The starting design is an antibody Fv that models cannot place with confidence on its target, the ferredoxin subunit of a bacterial methanesulfonate monooxygenase. All structures here are computed, and all effects on binding are predicted from them rather than measured.

The target sequence is: MSWTYLCDAADVAPNSLKLVDANDIRVVVANYGSGFRAIPPICPHMEEPLDESGVIANCVLTCTKHLWAWNLISLELLGETEKPLKTYELKEEDGKLLAFIAEELTYDFEEEDDMDDDFFSKS

The starting Fv is: VH: QVQLVQSGAEVKKPGASVKVSCKASGYTFTKYYMHWVRQAPGQGLEWMGYIRPSDGLTKYNEKFKGKATMTSDTSASTAYMELSSLRSDDTAVYYCARDSRDDAYWAYWGQGTTVTVSS VL: DIVMTQSPSTLSASVGDRVTITCKASQSVFRILAWYQQKPGKAPKLLISDASSLMSGVPSRFSGSGSGTEFTLTISSLQPDDFATYFCQQLLGIPRTFGQGTKLEIK

Here is the predicted structure of the unmutated complex.
């Protein structure tokens, strides 16, 4: 466990997410404009990749699959969101973003529902 | 099949209250939020709030705080919305709606309950 | 609140016409937008999710496009069953908000 380099701060545009590999641990870096977060790469609701399905506006991360959302400043759960977003401690040093990674942060997921109410799938 | 069946039309006097029901079938009631939507005559749709049936958590649109109270009975798979201190401008059709499993879009709607408030 | 503004408010058209309905958001909602059809005395019917994804059982003459702040619903060849009121809805922000509606009438 140690401070691990993620990426250069300049490599993550405001309101963007970037998937990085930090010593064989996948981490998503989120730039919400006034700051950064380092988070696990998947949505705590379901195994949805946040670098693909996440959007950031007004310092809020929204996973676009089921619309769970978190304020990236306060980590407050918004709307219908039921689980908190886990974060790695992050610092910026000489334009580099580093995370303190003691262990890989993961989520426990419930089993997927029956197909009995998957009546209106996207075409 | 997912189905939402609402209680019948109501005619009320100003100052009364009304409780609209939405009985769900064809899915696990506690796994999805139930939303309530208002449509005044000739008007658009307004989201009023939701209830999470698993524990009764509610979120209200600020416009309807103090007017609407949302509850549920998980043993009956039924959501309720009570409107208090009715006024003539509470005359509307009230819908319940549920999201789809693969996303948060509202694919399932009740048939609507007309509440008429008149002197 | 995110304000959704539809245009036109009323549209007169004939069977066979191509019609386009526009929805504008007061801030970006990315692709998090739905379209509904509502006939008199009936609940809204979800037509399109994620701005452009056609729901099962909806005729292919319906299509949606756009992202960010501007979205369109297009009916390529209007049928008698398509005369109704159409609503957009954003689902990014709380409260979830709808456009004021577009009434599609027979000319």
């Amino acid at each position: 466990m140690s401070w691990t380099y993620l990426c250069d701060a300049a490599d993550v545009a405001p309101n963007s997410l970037k998937l990085v590999d930090a010593n064989d641990i996948r981490v998503v870096v989120a730039n919400y404009g006034s700051g950064f977060r380092a988070i696990p790469p998947i949505c705590p609701h379901m195994e949805e990749p946040l670098d693909e399905s996440g959007v950031i506006a007004n310092c809020v991360l929204t996973c676009t699959k089921h619309l769970w959302a978190w304020n990236l400043i306060s980590l407050e759960l918004l709307g219908e969101t039921e689980k908190p977003l886990k974060t790695y401690e992050l610092k910026e040093e000489d334009g580099k973003l580093l995370a303190f990674i003691a262990e890989e942060l993961t989520y426990d997921f419930e089993e997927e529902d029956d197909m009995d109410d998957d009546f209106f799938s996207k075409s | 099949q997912v189905q939402l069946v609402q209680s019948g039309a109501e005619v009320k006097k100003p100052g009364a209250s009304v409780k609209v029901s939405c009985k769900a079938s064809g899915y696990t009631f506690t796994k999805y939020y139930m939303h309530w939507v208002r449509q005044a005559p000739g008007q658009g749709l307004e989201w009023m709030g939701y209830i999470r049936p698993s524990d009764g958590l509610t979120k209200y649109n600020e416009k309807f705080k103090g007017k609407a109270t949302m509850t549920s009975d998980t043993s009956a798979s039924t959501a309720y919305m009570e409107l208090s201190s009715l006024r003539s401008d509470d005359t509307a059709v009230y819908y319940c709606a549920r999201d789809s499993r693969d996303d948060a879009y509202w694919a399932y709607w009740g048939q609507g309950t007309t509440v008429t408030v008149s002197s | 609140d995110i304000v959704m503004t539809q245009s036109p408010s009323t549209l007169s058209a004939s069977v066979g016409d191509r019609v386009t309905i526009t929805c504008k958001a007061s801030q970006s909602v990315f692709r998090i937008l739905a379209w509904y059809q509502q006939k008199p005395g009936k609940a809204p019917k979800l037509l399109i999710s994620d701005a452009s994804s056609l729901m099962s059982g909806v005729p292919s003459r319906f299509s949606g496009s756009g992202s960010g702040t501007e979205f369109t619903l297009t009916i390529s060849s209007l049928q008698p069953d398509d005369f109704a009121t159409y609503f957009c809805q954003q689902l990014l922000g709380i409260p979830r908000t709808f456009g004021q509606g577009t009434k599609l009438e027979i000319k």

Residues are numbered sequentially along each chain. Each design is built on the best so far, the incumbent, and its changes carry forward only if it does better.

Do light-chain R31N and L92F make a stronger binder, a weaker one, or no difference? A weaker one, by prediction. They remove a positive charge from CDR-L1 and add an aromatic ring to CDR-L3. Neither design has a reliable placement, so contacts cannot explain the loss.

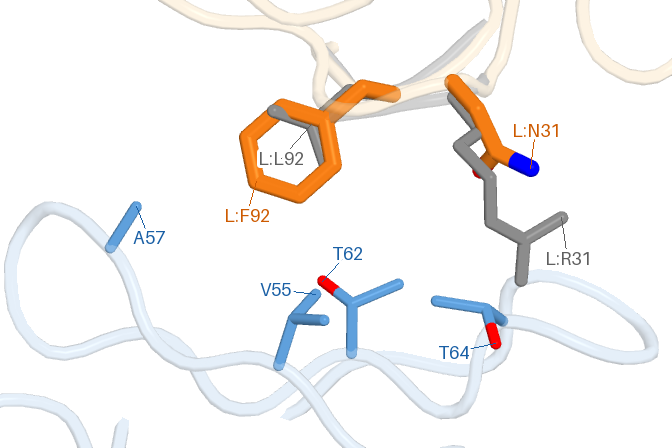
Light-chain R31N and L92F with target V55, A57, T62 and T64, showing old side chains in gray, new ones in orange and target residues in blue. In every panel, a dashed line is a polar contact in that particular model; the description keeps to bonds found in a majority of the models.

Do heavy-chain Y50K and light-chain D50Y strengthen the hold on the target? No, predicted binding gets weaker. CDR-H2 trades a ring for a positive charge, and CDR-L2 trades an acid for a ring. The placement remains uncertain, as does the cause.

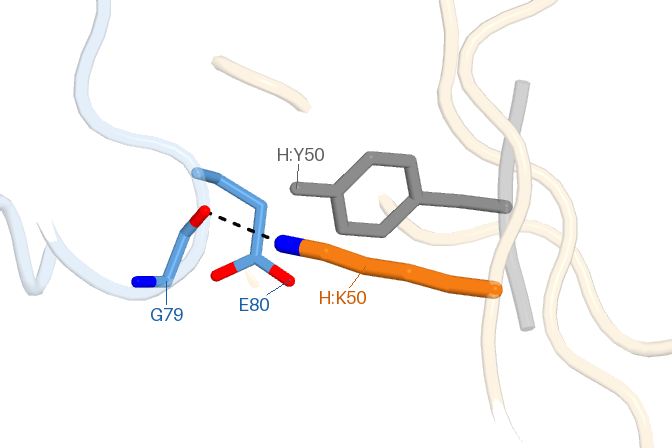
Heavy-chain Y50K with target G79 and E80.

Does heavy-chain Y32H reduce binding? No, it is predicted to increase it. The Fv now takes a defined position, with the new CDR-H1 histidine hydrogen-bonding to target D118 in an acidic helix. The smaller ring may put a donor at a better distance from that carboxylate. This design becomes the incumbent.

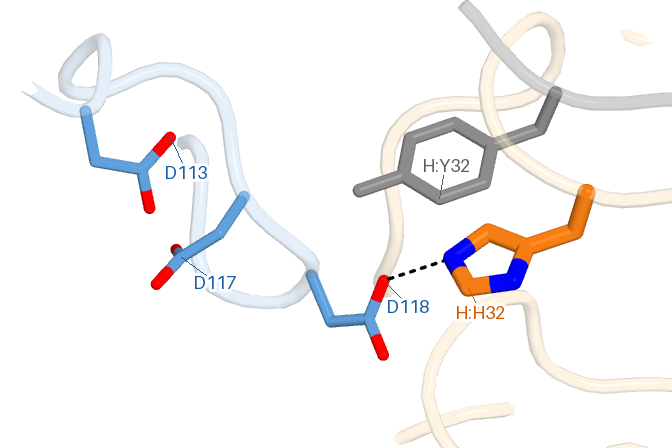
Heavy-chain Y32H with target D113, D117 and D118.

Is binding impaired by heavy-chain A104L? Yes, severely, in the model. This CDR-H3 alanine rests against target L67, and with leucine the Fv loses its defined position. There is probably room for a methyl group here and little more.

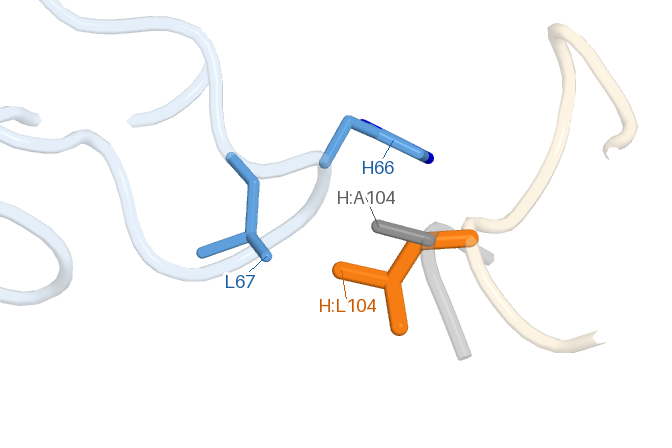
Heavy-chain A104L with target H66 and L67.

Stronger, weaker or unchanged: where do light-chain R31T and L92F fall? The prediction is weaker. In the incumbent, light-chain R31 has no lasting target contact, while light-chain L92 lies against target T62. The new design cannot be placed reliably. L92F has now appeared in two losing pairs, which casts suspicion on it without isolating it.

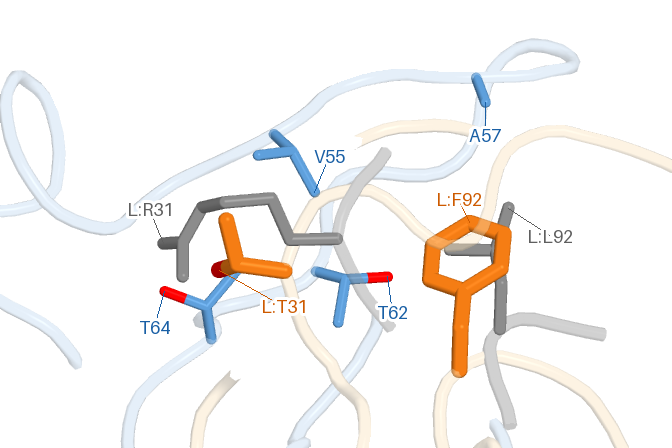
Light-chain R31T and L92F with target V55, A57, T62 and T64.

Do heavy-chain Y33F and light-chain I32V tighten the grip? Yes, computed binding strengthens. The heavy-chain tyrosine hydrogen-bonds to target E82 and the backbone of target E80. Phenylalanine gives up those bonds but still lies against both residues. In CDR-L1, the smaller valine keeps isoleucine's contacts with target T64 and L67. The Fv shifts, so the trimmed side chains may let it seat better. Both changes enter the incumbent.

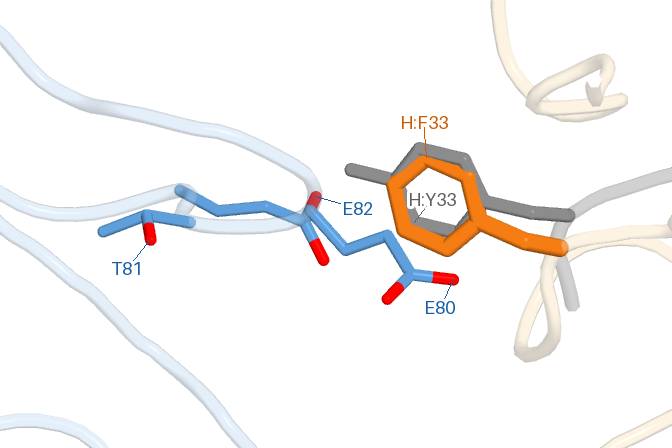
Heavy-chain Y33F with target E80, T81 and E82.

Do heavy-chain K31N and F33N reduce binding? Yes, they are predicted to. Heavy-chain position 31 swaps a glancing contact with target E112 for packing against target D114, and as the Fv moves, heavy-chain R52 gains packing against target E82. But heavy-chain N33 only grazes target E80 and E82. Losing the ring's broad surface plausibly outweighs the gains.

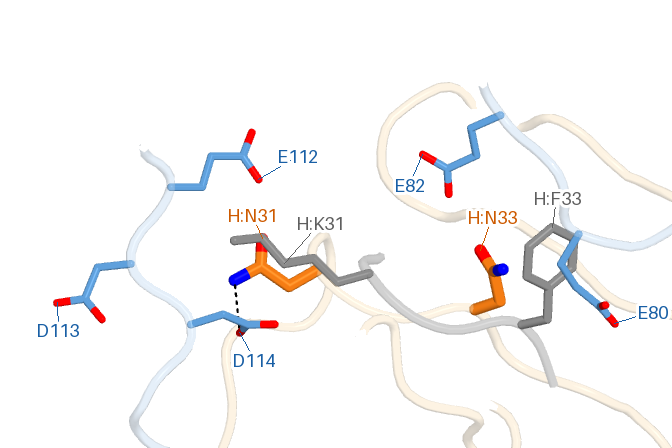
Heavy-chain K31N and F33N with target E80, E82, E112 and D114.

Is binding impaired by heavy-chain R52A? Yes, modelled binding suffers. This CDR-H2 arginine forms a salt bridge with target E82. Alanine makes no lasting contact and the Fv shifts, so the lost charge pair is the likely cost.

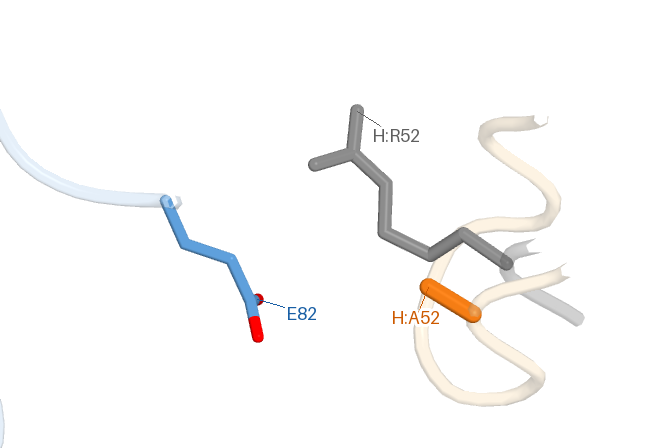
Heavy-chain R52A with target E82.

Do heavy-chain Y50H and light-chain R96V leave binding stronger, weaker or the same? Much weaker, by prediction. The heavy-chain tyrosine lies against target G79 and E80 and hydrogen-bonds to the glycine's backbone, while the light-chain arginine forms a salt bridge with that glutamate. With both replaced, the placement becomes uncertain. Histidine is shorter and valine is uncharged, so either could loosen the hold on this target loop.

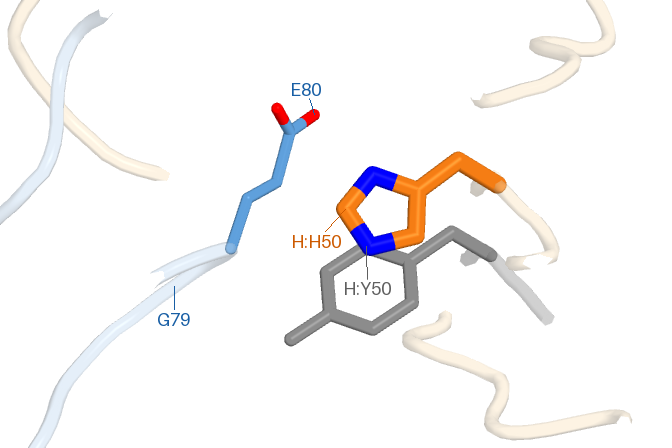
Heavy-chain Y50H with target G79 and E80.

Does heavy-chain R52Y strengthen the hold? No, binding is expected to weaken. The Fv shifts, and the salt bridge to target E82 gives way to a faint touch. Since both alanine and tyrosine fall short, arginine's charge and reach seem to matter more than bulk.

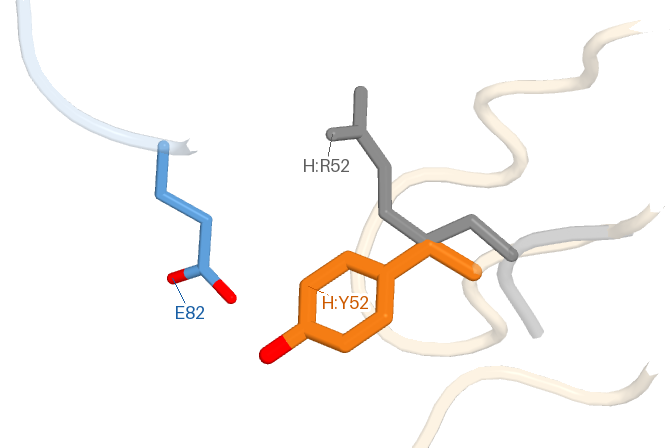
Heavy-chain R52Y with target E82.

Do heavy-chain K31M and light-chain L91V reduce binding? Yes, the predicted drop is large, and the Fv has no clear placement. The heavy-chain lysine only brushes target E112, whereas the light-chain leucine sits against target L67. Valine may be too short to keep that hydrophobic contact, though losing a positive charge near an acidic stretch could also hurt.

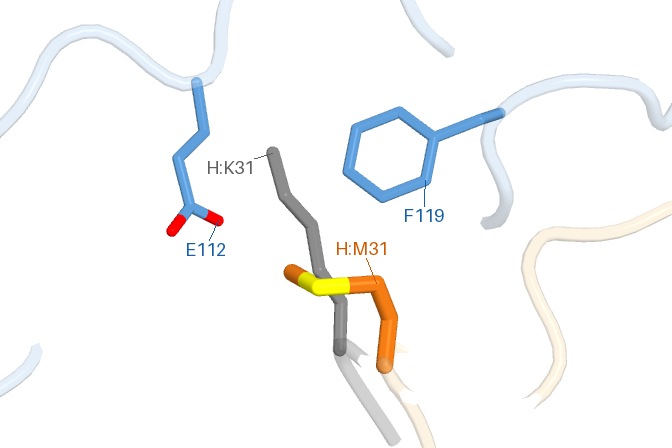
Heavy-chain K31M with target E112 and F119.

Is binding impaired by heavy-chain F33Y? Yes, badly, in the model. Phenylalanine rests on target E80 and E82, and restoring the hydroxyl leaves no dependable placement. That isolates a preference for phenylalanine when light-chain V32 is present. Tyrosine does make hydrogen bonds in the earlier design with light-chain I32, so its fit seems to depend on how the whole Fv sits.

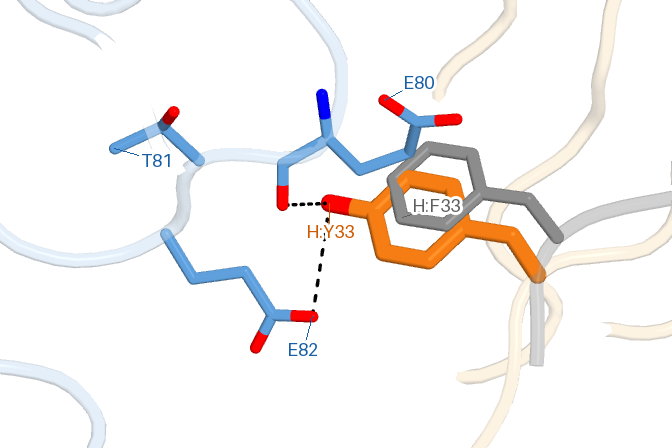
Heavy-chain F33Y with target E80, T81 and E82.

Which is it for heavy-chain A107D with light-chain I94L: stronger, weaker or unchanged? Far weaker, as computed. The heavy-chain alanine has no lasting contact, while aspartate brushes target D118, another acid. The light-chain change reduces packing against target G79 to a graze. The Fv shifts, giving heavy-chain H32 a hydrogen bond to target D116 but bringing heavy-chain D99 close to target E80. Charge repulsion and looser packing may both contribute.

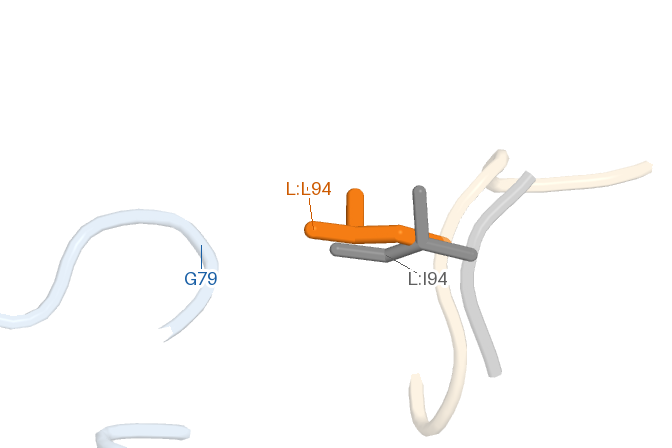
Light-chain I94L with target G79.

Does heavy-chain D99R strengthen the grip? Yes, predicted binding improves. This CDR-H3 aspartate has no steady partner, whereas arginine hydrogen-bonds to the backbone of target H66 as the Fv repositions. A long, positive donor probably also suits the neighborhood of target E80 better than an acid does. The change joins the incumbent.

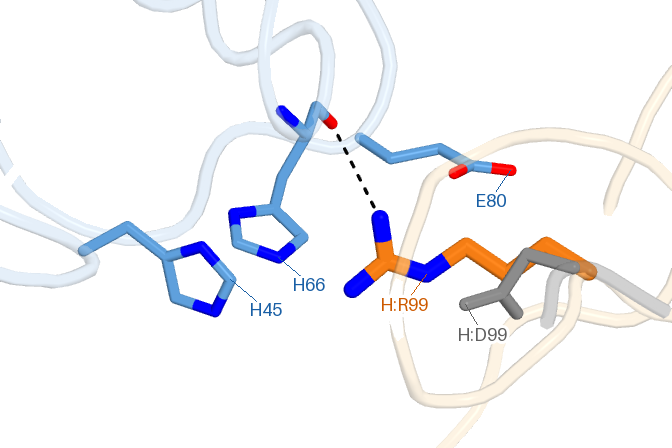
Heavy-chain D99R with target H45, H66 and E80.

Does heavy-chain D103T reduce binding? No, modelled binding holds about level. Aspartate skims target K65 and H66, and threonine skims only the lysine, suggesting that this side chain contributes little. The incumbent stays.

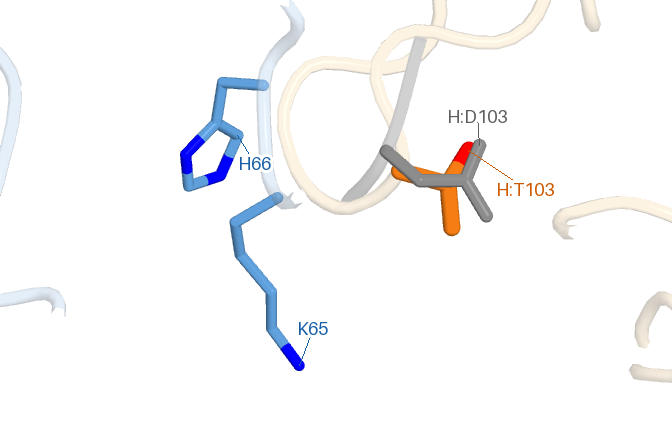
Heavy-chain D103T with target K65 and H66.

Is binding impaired by heavy-chain H32Y with light-chain L92F? Yes, the predicted loss is large. The light-chain phenylalanine keeps leucine's contact with target T62 and adds target V55 and A57, but the heavy-chain tyrosine scarcely reaches target D118, which histidine hydrogen-bonds. That lost bond is a likely cause, given the earlier gain from heavy-chain Y32H alone, although the phenylalanine may share the blame.

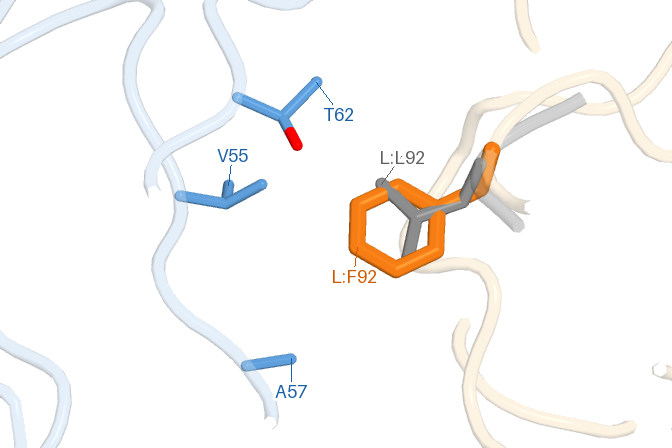
Light-chain L92F with target V55, A57 and T62.

The best design overall carries heavy-chain Y32H, Y33F and D99R with light-chain I32V. It has a confidently modelled interface and is predicted to bind far better than the start.

Its sequence is: VH: QVQLVQSGAEVKKPGASVKVSCKASGYTFTKHFMHWVRQAPGQGLEWMGYIRPSDGLTKYNEKFKGKATMTSDTSASTAYMELSSLRSDDTAVYYCARRSRDDAYWAYWGQGTTVTVSS VL: DIVMTQSPSTLSASVGDRVTITCKASQSVFRVLAWYQQKPGKAPKLLISDASSLMSGVPSRFSGSGSGTEFTLTISSLQPDDFATYFCQQLLGIPRTFGQGTKLEIK

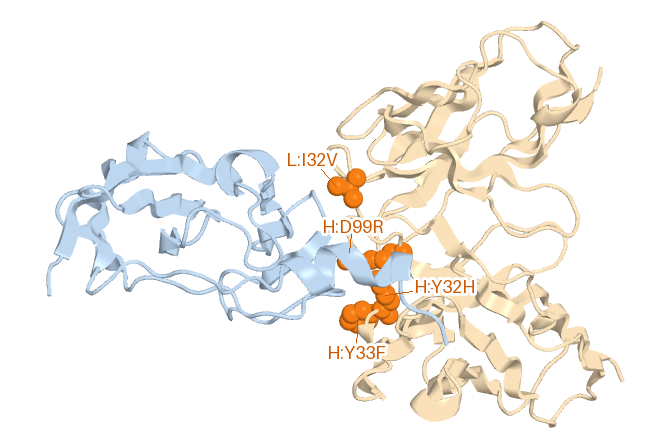
The final complex, with the target in pale blue, the Fv in pale orange and side chains that differ from the start as orange spheres.

What does this target want from a binder? Around its acidic patches, the predictions favor well-placed donors and positive charges. Heavy-chain H32 and R98 hold target D118 through a hydrogen bond and a salt bridge, with heavy-chain R101 packed alongside. On the target's G79 to E82 loop, heavy-chain H35 and Y50 supply hydrogen bonds, while heavy-chain F33 and light-chain I94 supply nonpolar surface. Arginine is also preferred at heavy-chain 52, although its earlier salt bridge is not among the final contacts.

Around target H66 and L67, the predictions favor a close fit. Heavy-chain R99 and the backbone of heavy-chain D102 hydrogen-bond to the histidine, while a small heavy-chain A104 and aliphatic light-chain V32 and L91 meet the leucine. Nearby, light-chain F30 covers target V55 and A57, and light-chain L92 meets target T62.

They argue against bulk at heavy-chain 104 and against tyrosine at heavy-chain 32 or, in the final setting, 33. Less certainly, because the changes come in pairs, they disfavor an acid at heavy-chain 107, a shorter light-chain 91, a ring at light-chain 92, and replacing heavy-chain Y50 together with light-chain R96.